Target, a DUF732 domain-containing protein from Pseudonocardiaceae (possibly one domain of it): MSTTTRRLLSACVLASTLFPLVGAPAMADTVTGVYHGSGYSDWGFAIHYARAQAGQRAAADGFAYEDCVETETVIRMFEAHVTWECTRET

Starting minibinder, 64 residues: SIKEILKEILKKEKKSYEKEVKEMLEEAKKNGNASKKLIEELFELLKMIDEQFKKAMKIVEELD

Co-folded model of the target and the binder:
Amino acid sequence: MSTTTRRLLSACVLASTLFPLVGAPAMADTVTGVYHGSGYSDWGFAIHYARAQAGQRAAADGFAYEDCVETETVIRMFEAHVTWECTRET
Amino acid sequence: SIKEILKEILKKEKKSYEKEVKEMLEEAKKNGNASKKLIEELFELLKMIDEQFKKAMKIVEELD
């Protein structure tokens, strides 16, 4: 193989590794979930119960707290409701 | 007496809240320790329940 052929083959190999790495979003396959939580407490713990419920439902599907964002929060005197949107890589 | 009735109500409510949190703790443990933050929040909630109970009990003790 000539020197020119080796350089061209090396460039092709590098480009091939870069393109598959860049074009392999399958390494970043994601799972999403939406989880609702509700809580009631005449002692003022409703929001804590609501968040615990959403977090438990998310954890059952393999989401950590850090995977989730609270997108809705409704707080009343004795009740609360939250919605969590969670995303993780598989 | 009214004071003693209120104390018993507070004790019963505290136990009910604690039972609910403890059930959530047992369920969280089934999902493996990946739920570390959830478990920490549930223990913090147990602490808040105890603190609220103490505040309420102090008010009841101060009734005439």

Two binder helices lie across a site rich in aromatic rings. It runs from the target's Y40, S41, D42 and W43, along a helix bearing F45, H48, Y49, A52, Q56 and A59, to Y65. However plausible, all structures and binding effects here are computed, not measured.

## Candidate 1

Q: Binder E13 hydrogen-bonds to target W43, and binder N31 touches target A59. What do E13→V and N31→Q do?

A: The calculation strongly disfavors them, finding no reliable pose. Valine cannot keep the hydrogen bond, though either substitution could be responsible.

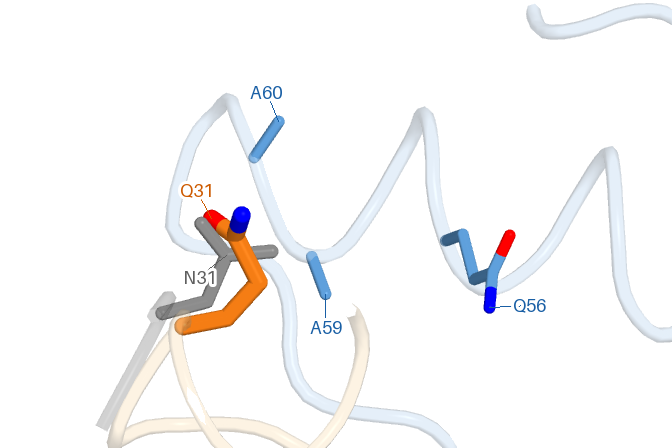
N31→Q near target Q56, A59 and A60, with the old side chain gray, the new orange and target residues blue. Only one of the repeated predictions is pictured each time, with dashes for its possible hydrogen bonds; some don't hold up in repeat predictions, and the text doesn't count them.

## Candidate 2

Q: Binder L42 grazes target A52, while binder L45 nestles among target F45, H48 and Y49. How do L42→M and L45→H fare?

A: Binding is far less likely, by the model, and no clear pose emerges. Burying polar histidine among rings may be costly.

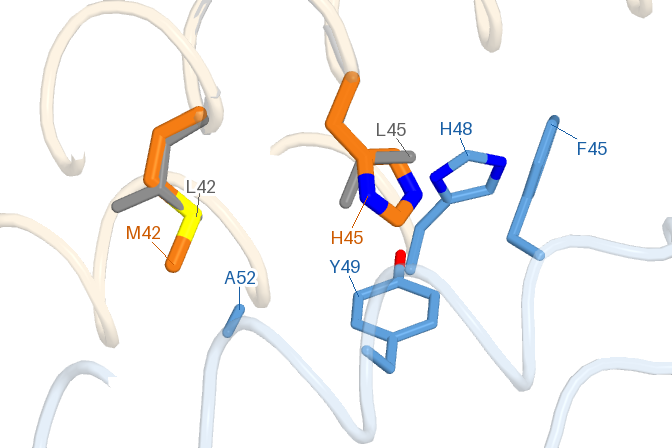
L45→H and L42→M overlaid on the parent's pose, near target F45, H48, Y49 and A52.

## Candidate 3

Q: Binder F53 rests against target W43. What follows from F53→V?

A: It is predicted to destabilize the complex. Valine still reaches the tryptophan but probably covers less of it.

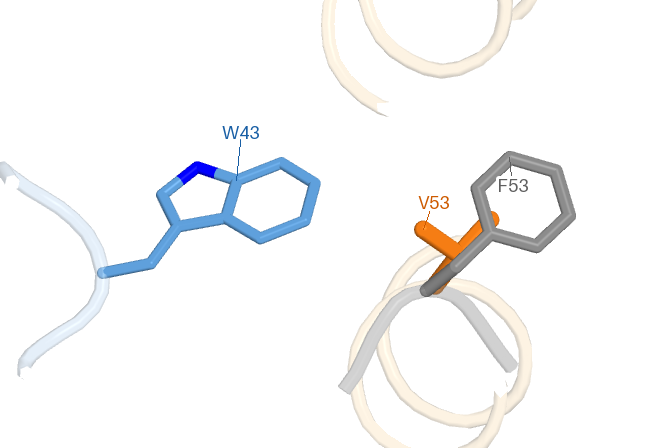
F53→V beside target W43.

## Candidate 4

Q: Binder Y17 hydrogen-bonds to target S41, D42 and W43 and touches target F45 and Y49; binder E27 meets target Q56. What about Y17→R with E27→W?

A: The model strongly disfavors the pair. Without a dependable pose, contacts cannot explain why.

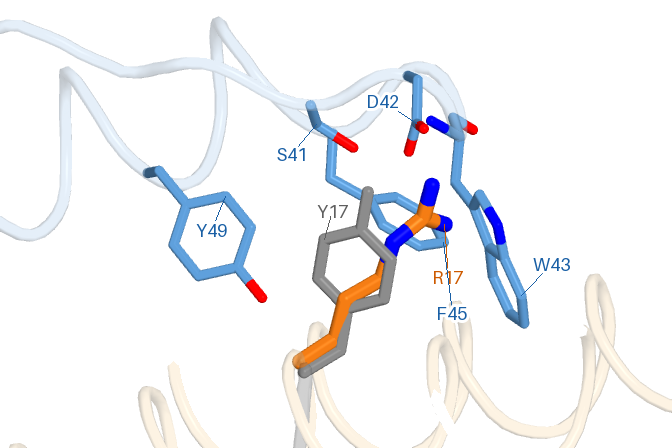
Y17→R overlaid on the parent's pose, near target S41, D42 and W43.

## Candidate 5

Q: Binder I49, in the second helix, touches target F45. What does I49→P do?

A: Severe destabilization is predicted, with no settled pose. Proline lacks a backbone NH and probably disrupts the helix.

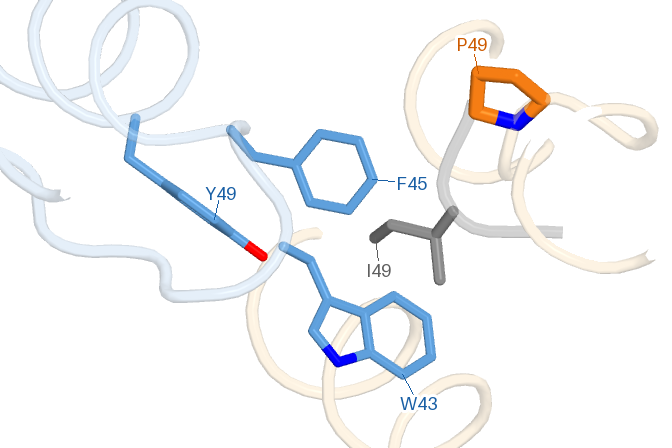
I49→P overlaid on the parent's pose, near target W43, F45 and Y49.

## Candidate 6

Q: Binder Y17 spans target S41, D42, W43, F45 and Y49. How does Y17→E fare?

A: It is favored by the calculation and becomes the parent, the base for further substitutions. Glutamate hydrogen-bonds to target S41 and Y49 and still touches target W43. Its carboxylate plausibly suits the two hydroxyls.

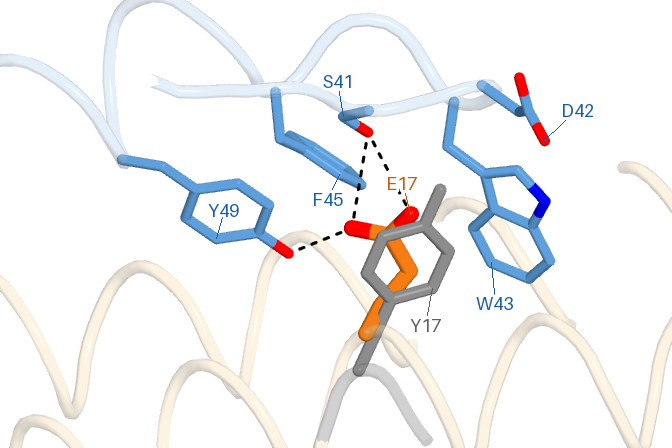
Y17→E among target S41, D42, W43, F45 and Y49.

## Candidate 7

Q: Binder M24 touches target Y49 and A52, and binder L42 grazes that alanine. What do M24→V and L42→Y do?

A: Predicted binding hardly changes, so the parent stays. Valine trades target Y49 for Q53, and tyrosine only brushes target A52 and Q56, suggesting little net gain.

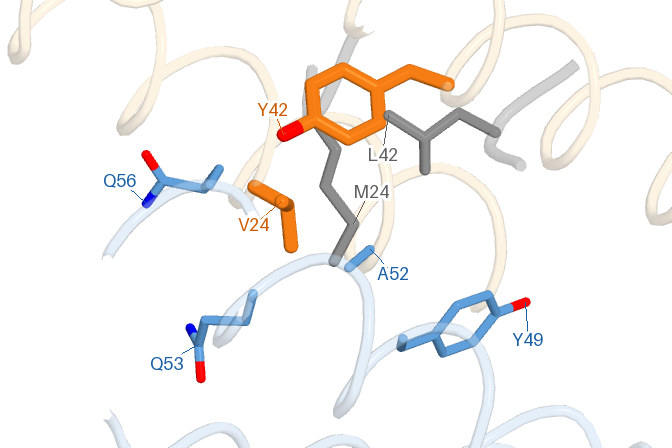
M24→V and L42→Y near target Y49, A52, Q53 and Q56.

## Candidate 8

Q: Binder E20 touches target Y49, while binder E41 has no steady partner. What about E20→K with E41→F?

A: The calculation finds a near tie, and neither is kept. Lysine hydrogen-bonds to target Y40's backbone, and phenylalanine meets target H48. Contacts lost by binder L45 and M48 may offset these gains.

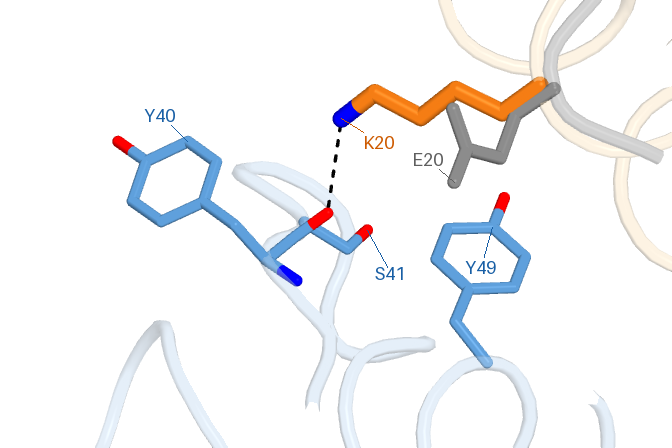
E20→K near target Y40, S41 and Y49.

## Candidate 9

Q: Binder E17 hydrogen-bonds to target S41 and Y49, and binder E20 touches that tyrosine. How do E17→F and E20→L fare?

A: This candidate is much less likely to bind, by the model, and lacks a reliable pose. Neither new side chain can hydrogen-bond, which may matter at this polar edge.

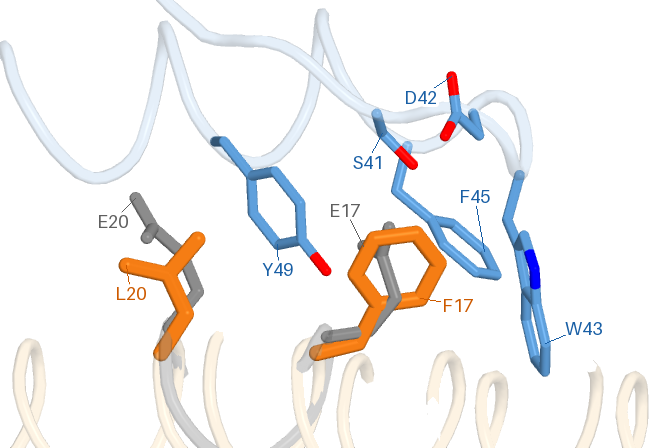
E17→F and E20→L overlaid on the parent's pose, near target S41, W43 and Y49.

## Candidate 10

Q: Binder K37 touches target Y65, and binder Q52 lies against target W43 and F45. What follows from K37→A and Q52→F?

A: They are predicted to stabilize the complex and are carried forward. Both positions keep their partners. Phenylalanine plausibly suits the two rings better than glutamine, though its contribution is not isolated.

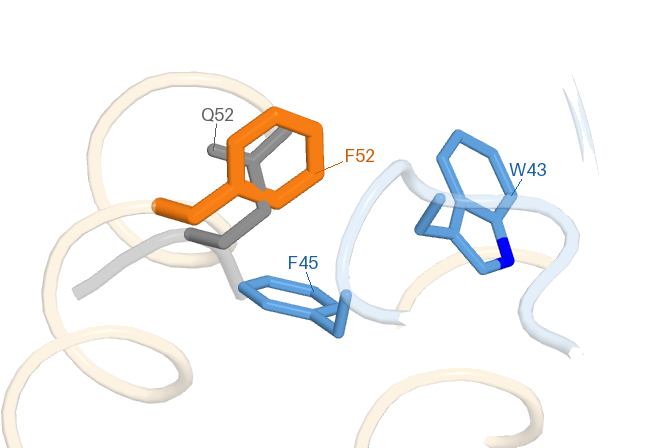
Q52→F beside target W43 and F45.

## Candidate 11

Q: Binder L42 scarcely reaches target A52. What does L42→Y do alone?

A: It is strongly disfavored by the calculation. Tyrosine presses against the alanine, while binder L10 and A34 lose contacts. Its bulk may shift the binder; the smaller V24 perhaps made room in candidate 7.

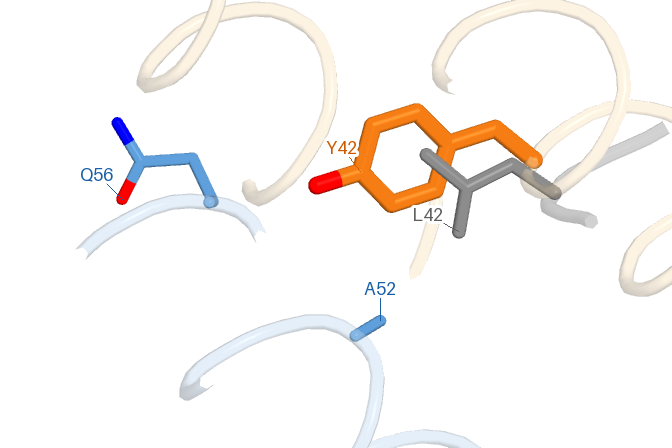
L42→Y near target A52 and Q56.

## Candidate 12

Q: Binder L38 sits among target A52, Q56 and Y65, and binder F53 touches target W43. What about L38→Y with F53→L?

A: The model makes binding far less likely. Leucine retains target W43, but tyrosine keeps only target A52, suggesting a poor fit.

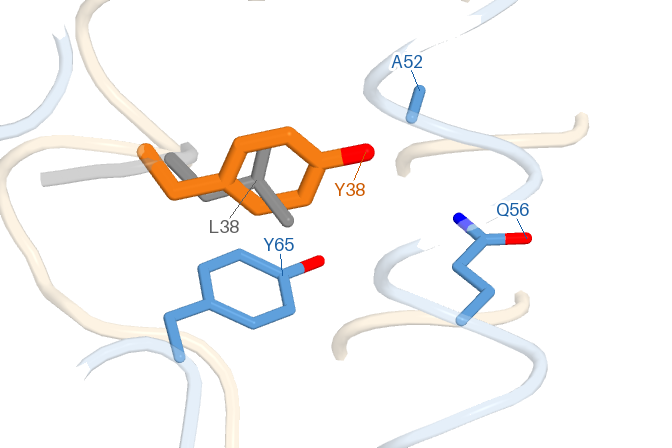
L38→Y near target A52, Q56 and Y65, with the parent overlaid on the new pose.

## Candidate 13

Q: Binder A37 and L38 share target Y65, and the leucine also meets target A52 and Q56. How do A37→V and L38→K fare?

A: They are predicted to destabilize the complex greatly. Valine has no steady contact, and lysine merely skims target G55 and A59. A charge probably suits leucine's niche poorly.

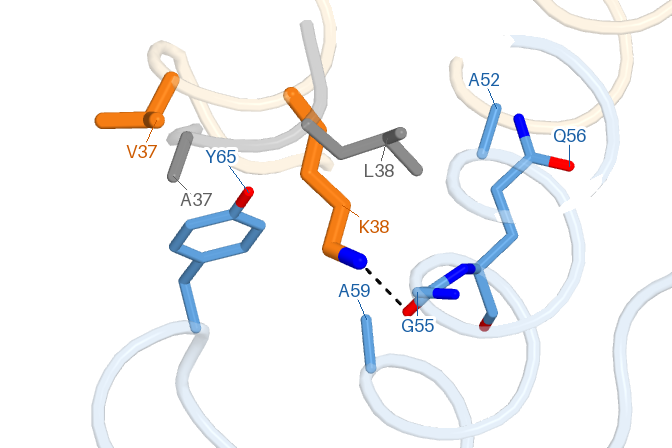
L38→K and A37→V near target A52, G55, Q56, A59 and Y65.

## Candidate 14

Q: Binder E20 touches target Y49, and binder L45 touches target H48 and Y49. What do E20→K and L45→V do?

A: The calculation favors this candidate, which becomes the parent. Lysine keeps target Y49 and hydrogen-bonds to target Y40's backbone, while valine retains target H48. The new bond may help, but it brings no net gain in candidate 8, so credit is uncertain.

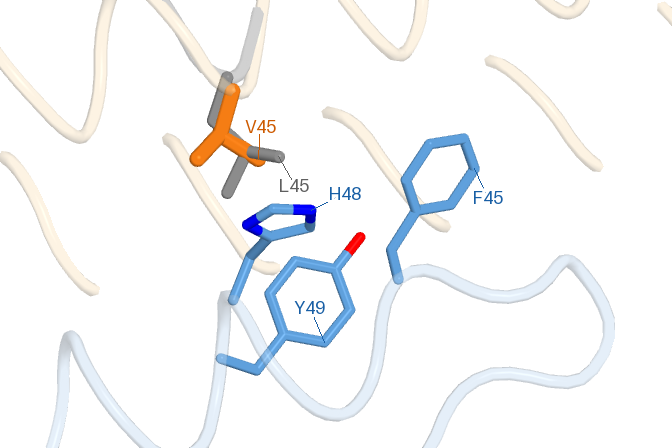
L45→V near target F45, H48 and Y49.

## Candidate 15

Q: Binder L38 meets target A52, Q56 and Y65, and binder I49 meets target F45. What follows from L38→F and I49→E?

A: A large destabilization is predicted. Glutamate gains a hydrogen bond to target Y49, but binder positions 37 and 38 lose target Y65. A bulky ring and a partly buried charge could both contribute.

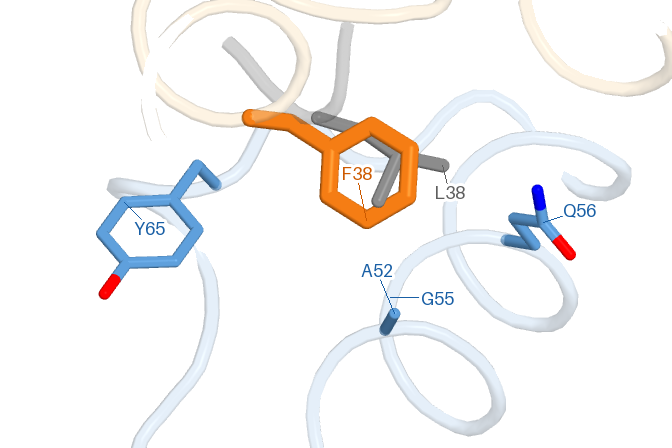
L38→F near target A52, G55, Q56 and Y65.

## Candidate 16

Q: Binder A37 touches target Y65, and binder F53 touches target W43. What about A37→T with F53→V?

A: Binding becomes much less likely, by the model. Both contacts persist, but binder E13 loses its hydrogen bond and binder F52 leaves target F45. Valine, already disfavored alone, probably shares the blame.

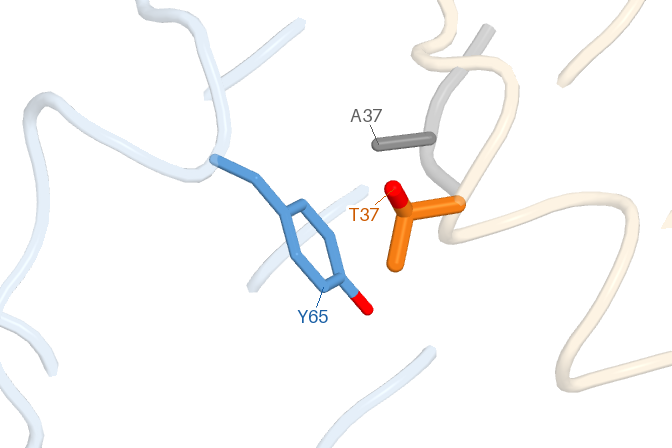
A37→T beside target Y65.

## Candidate 17

Q: Binder F52 and F53 lie against target W43, the former also against target F45. How do F52→A and F53→Y fare?

A: The calculation disfavors them. Both still reach the tryptophan, but alanine misses target F45, so lost aromatic packing is a likely cause.

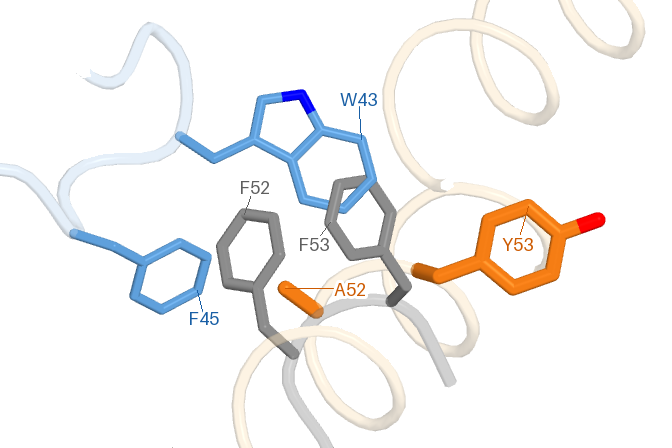
F52→A and F53→Y beside target W43 and F45.

## Candidate 18

Q: Binder A37 touches target Y65, and binder E41 brushes target H48 and Y65. What do A37→L and E41→S do?

A: The pair is predicted to destabilize the complex. Leucine keeps target Y65 and serine grazes it, so the contacts offer little explanation.

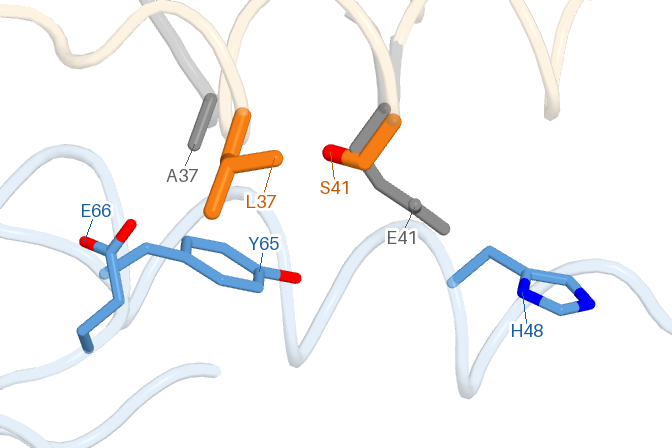
A37→L and E41→S near target H48, Y65 and E66.

## Candidate 19

Q: Binder E17 hydrogen-bonds to target S41 and Y49, and binder N31 touches target A60. What follows from E17→S and N31→L?

A: Binding is about as likely as before, by the model, and the parent stands. Serine loses both bonds, while leucine spreads over target Q56, A59 and A60, perhaps compensating.

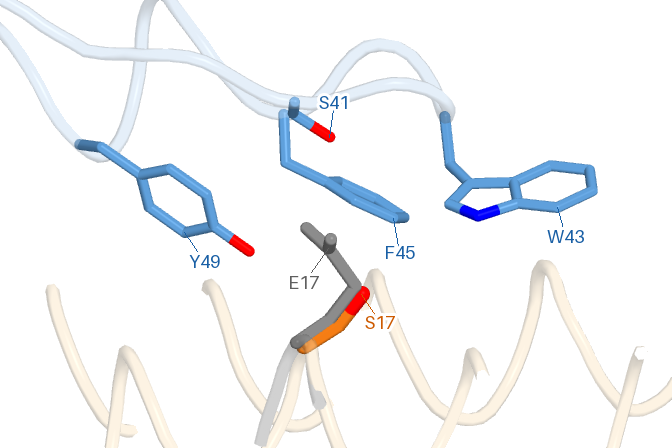
E17→S near target S41, W43, F45 and Y49.

## What the predictions favor

The best design is candidate 14, carrying Y17→E, E20→K, K37→A, L45→V and Q52→F. By the model, it is far more likely to bind than the start.

Its sequence: SIKEILKEILKKEKKSEEKKVKEMLEEAKKNGNASKALIEELFEVLKMIDEFFKKAMKIVEELD

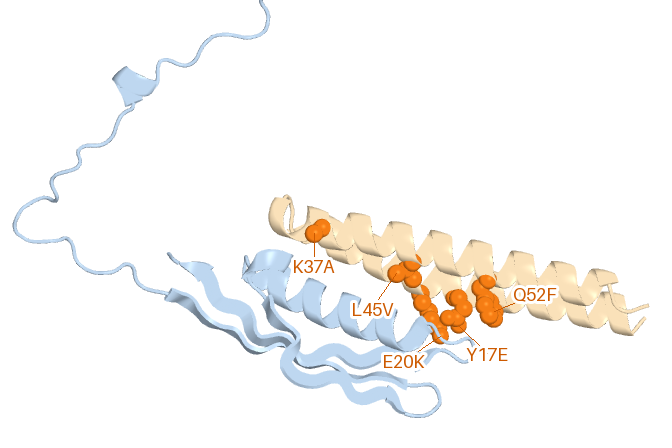
The final complex, with the target pale blue, the binder pale orange and substituted side chains as orange spheres.

On the binder's second helix, the predictions favor nonpolar packing: phenylalanines at 52 and 53 against target W43, isoleucine at 49 against target F45, and valine at 45 against target H48. Leucine at 38 fits among target A52, Q56 and Y65, with a small alanine beside it at 37.

On the first helix, they favor hydrogen-bonding side chains: glutamate at 13 for target W43, glutamate at 17 for target S41 and Y49, and lysine at 20 for target Y40's backbone. Serine at 17 is tolerated alongside leucine at 31.

Single substitutions argue against proline at binder position 49, valine at 53 and, with M24 present, tyrosine at 42. Paired substitutions, whose evidence is less direct, argue against rings or charge at 38, larger replacements for alanine at 37, polar residues at 45 or 49, and purely nonpolar ones at 13 or 17.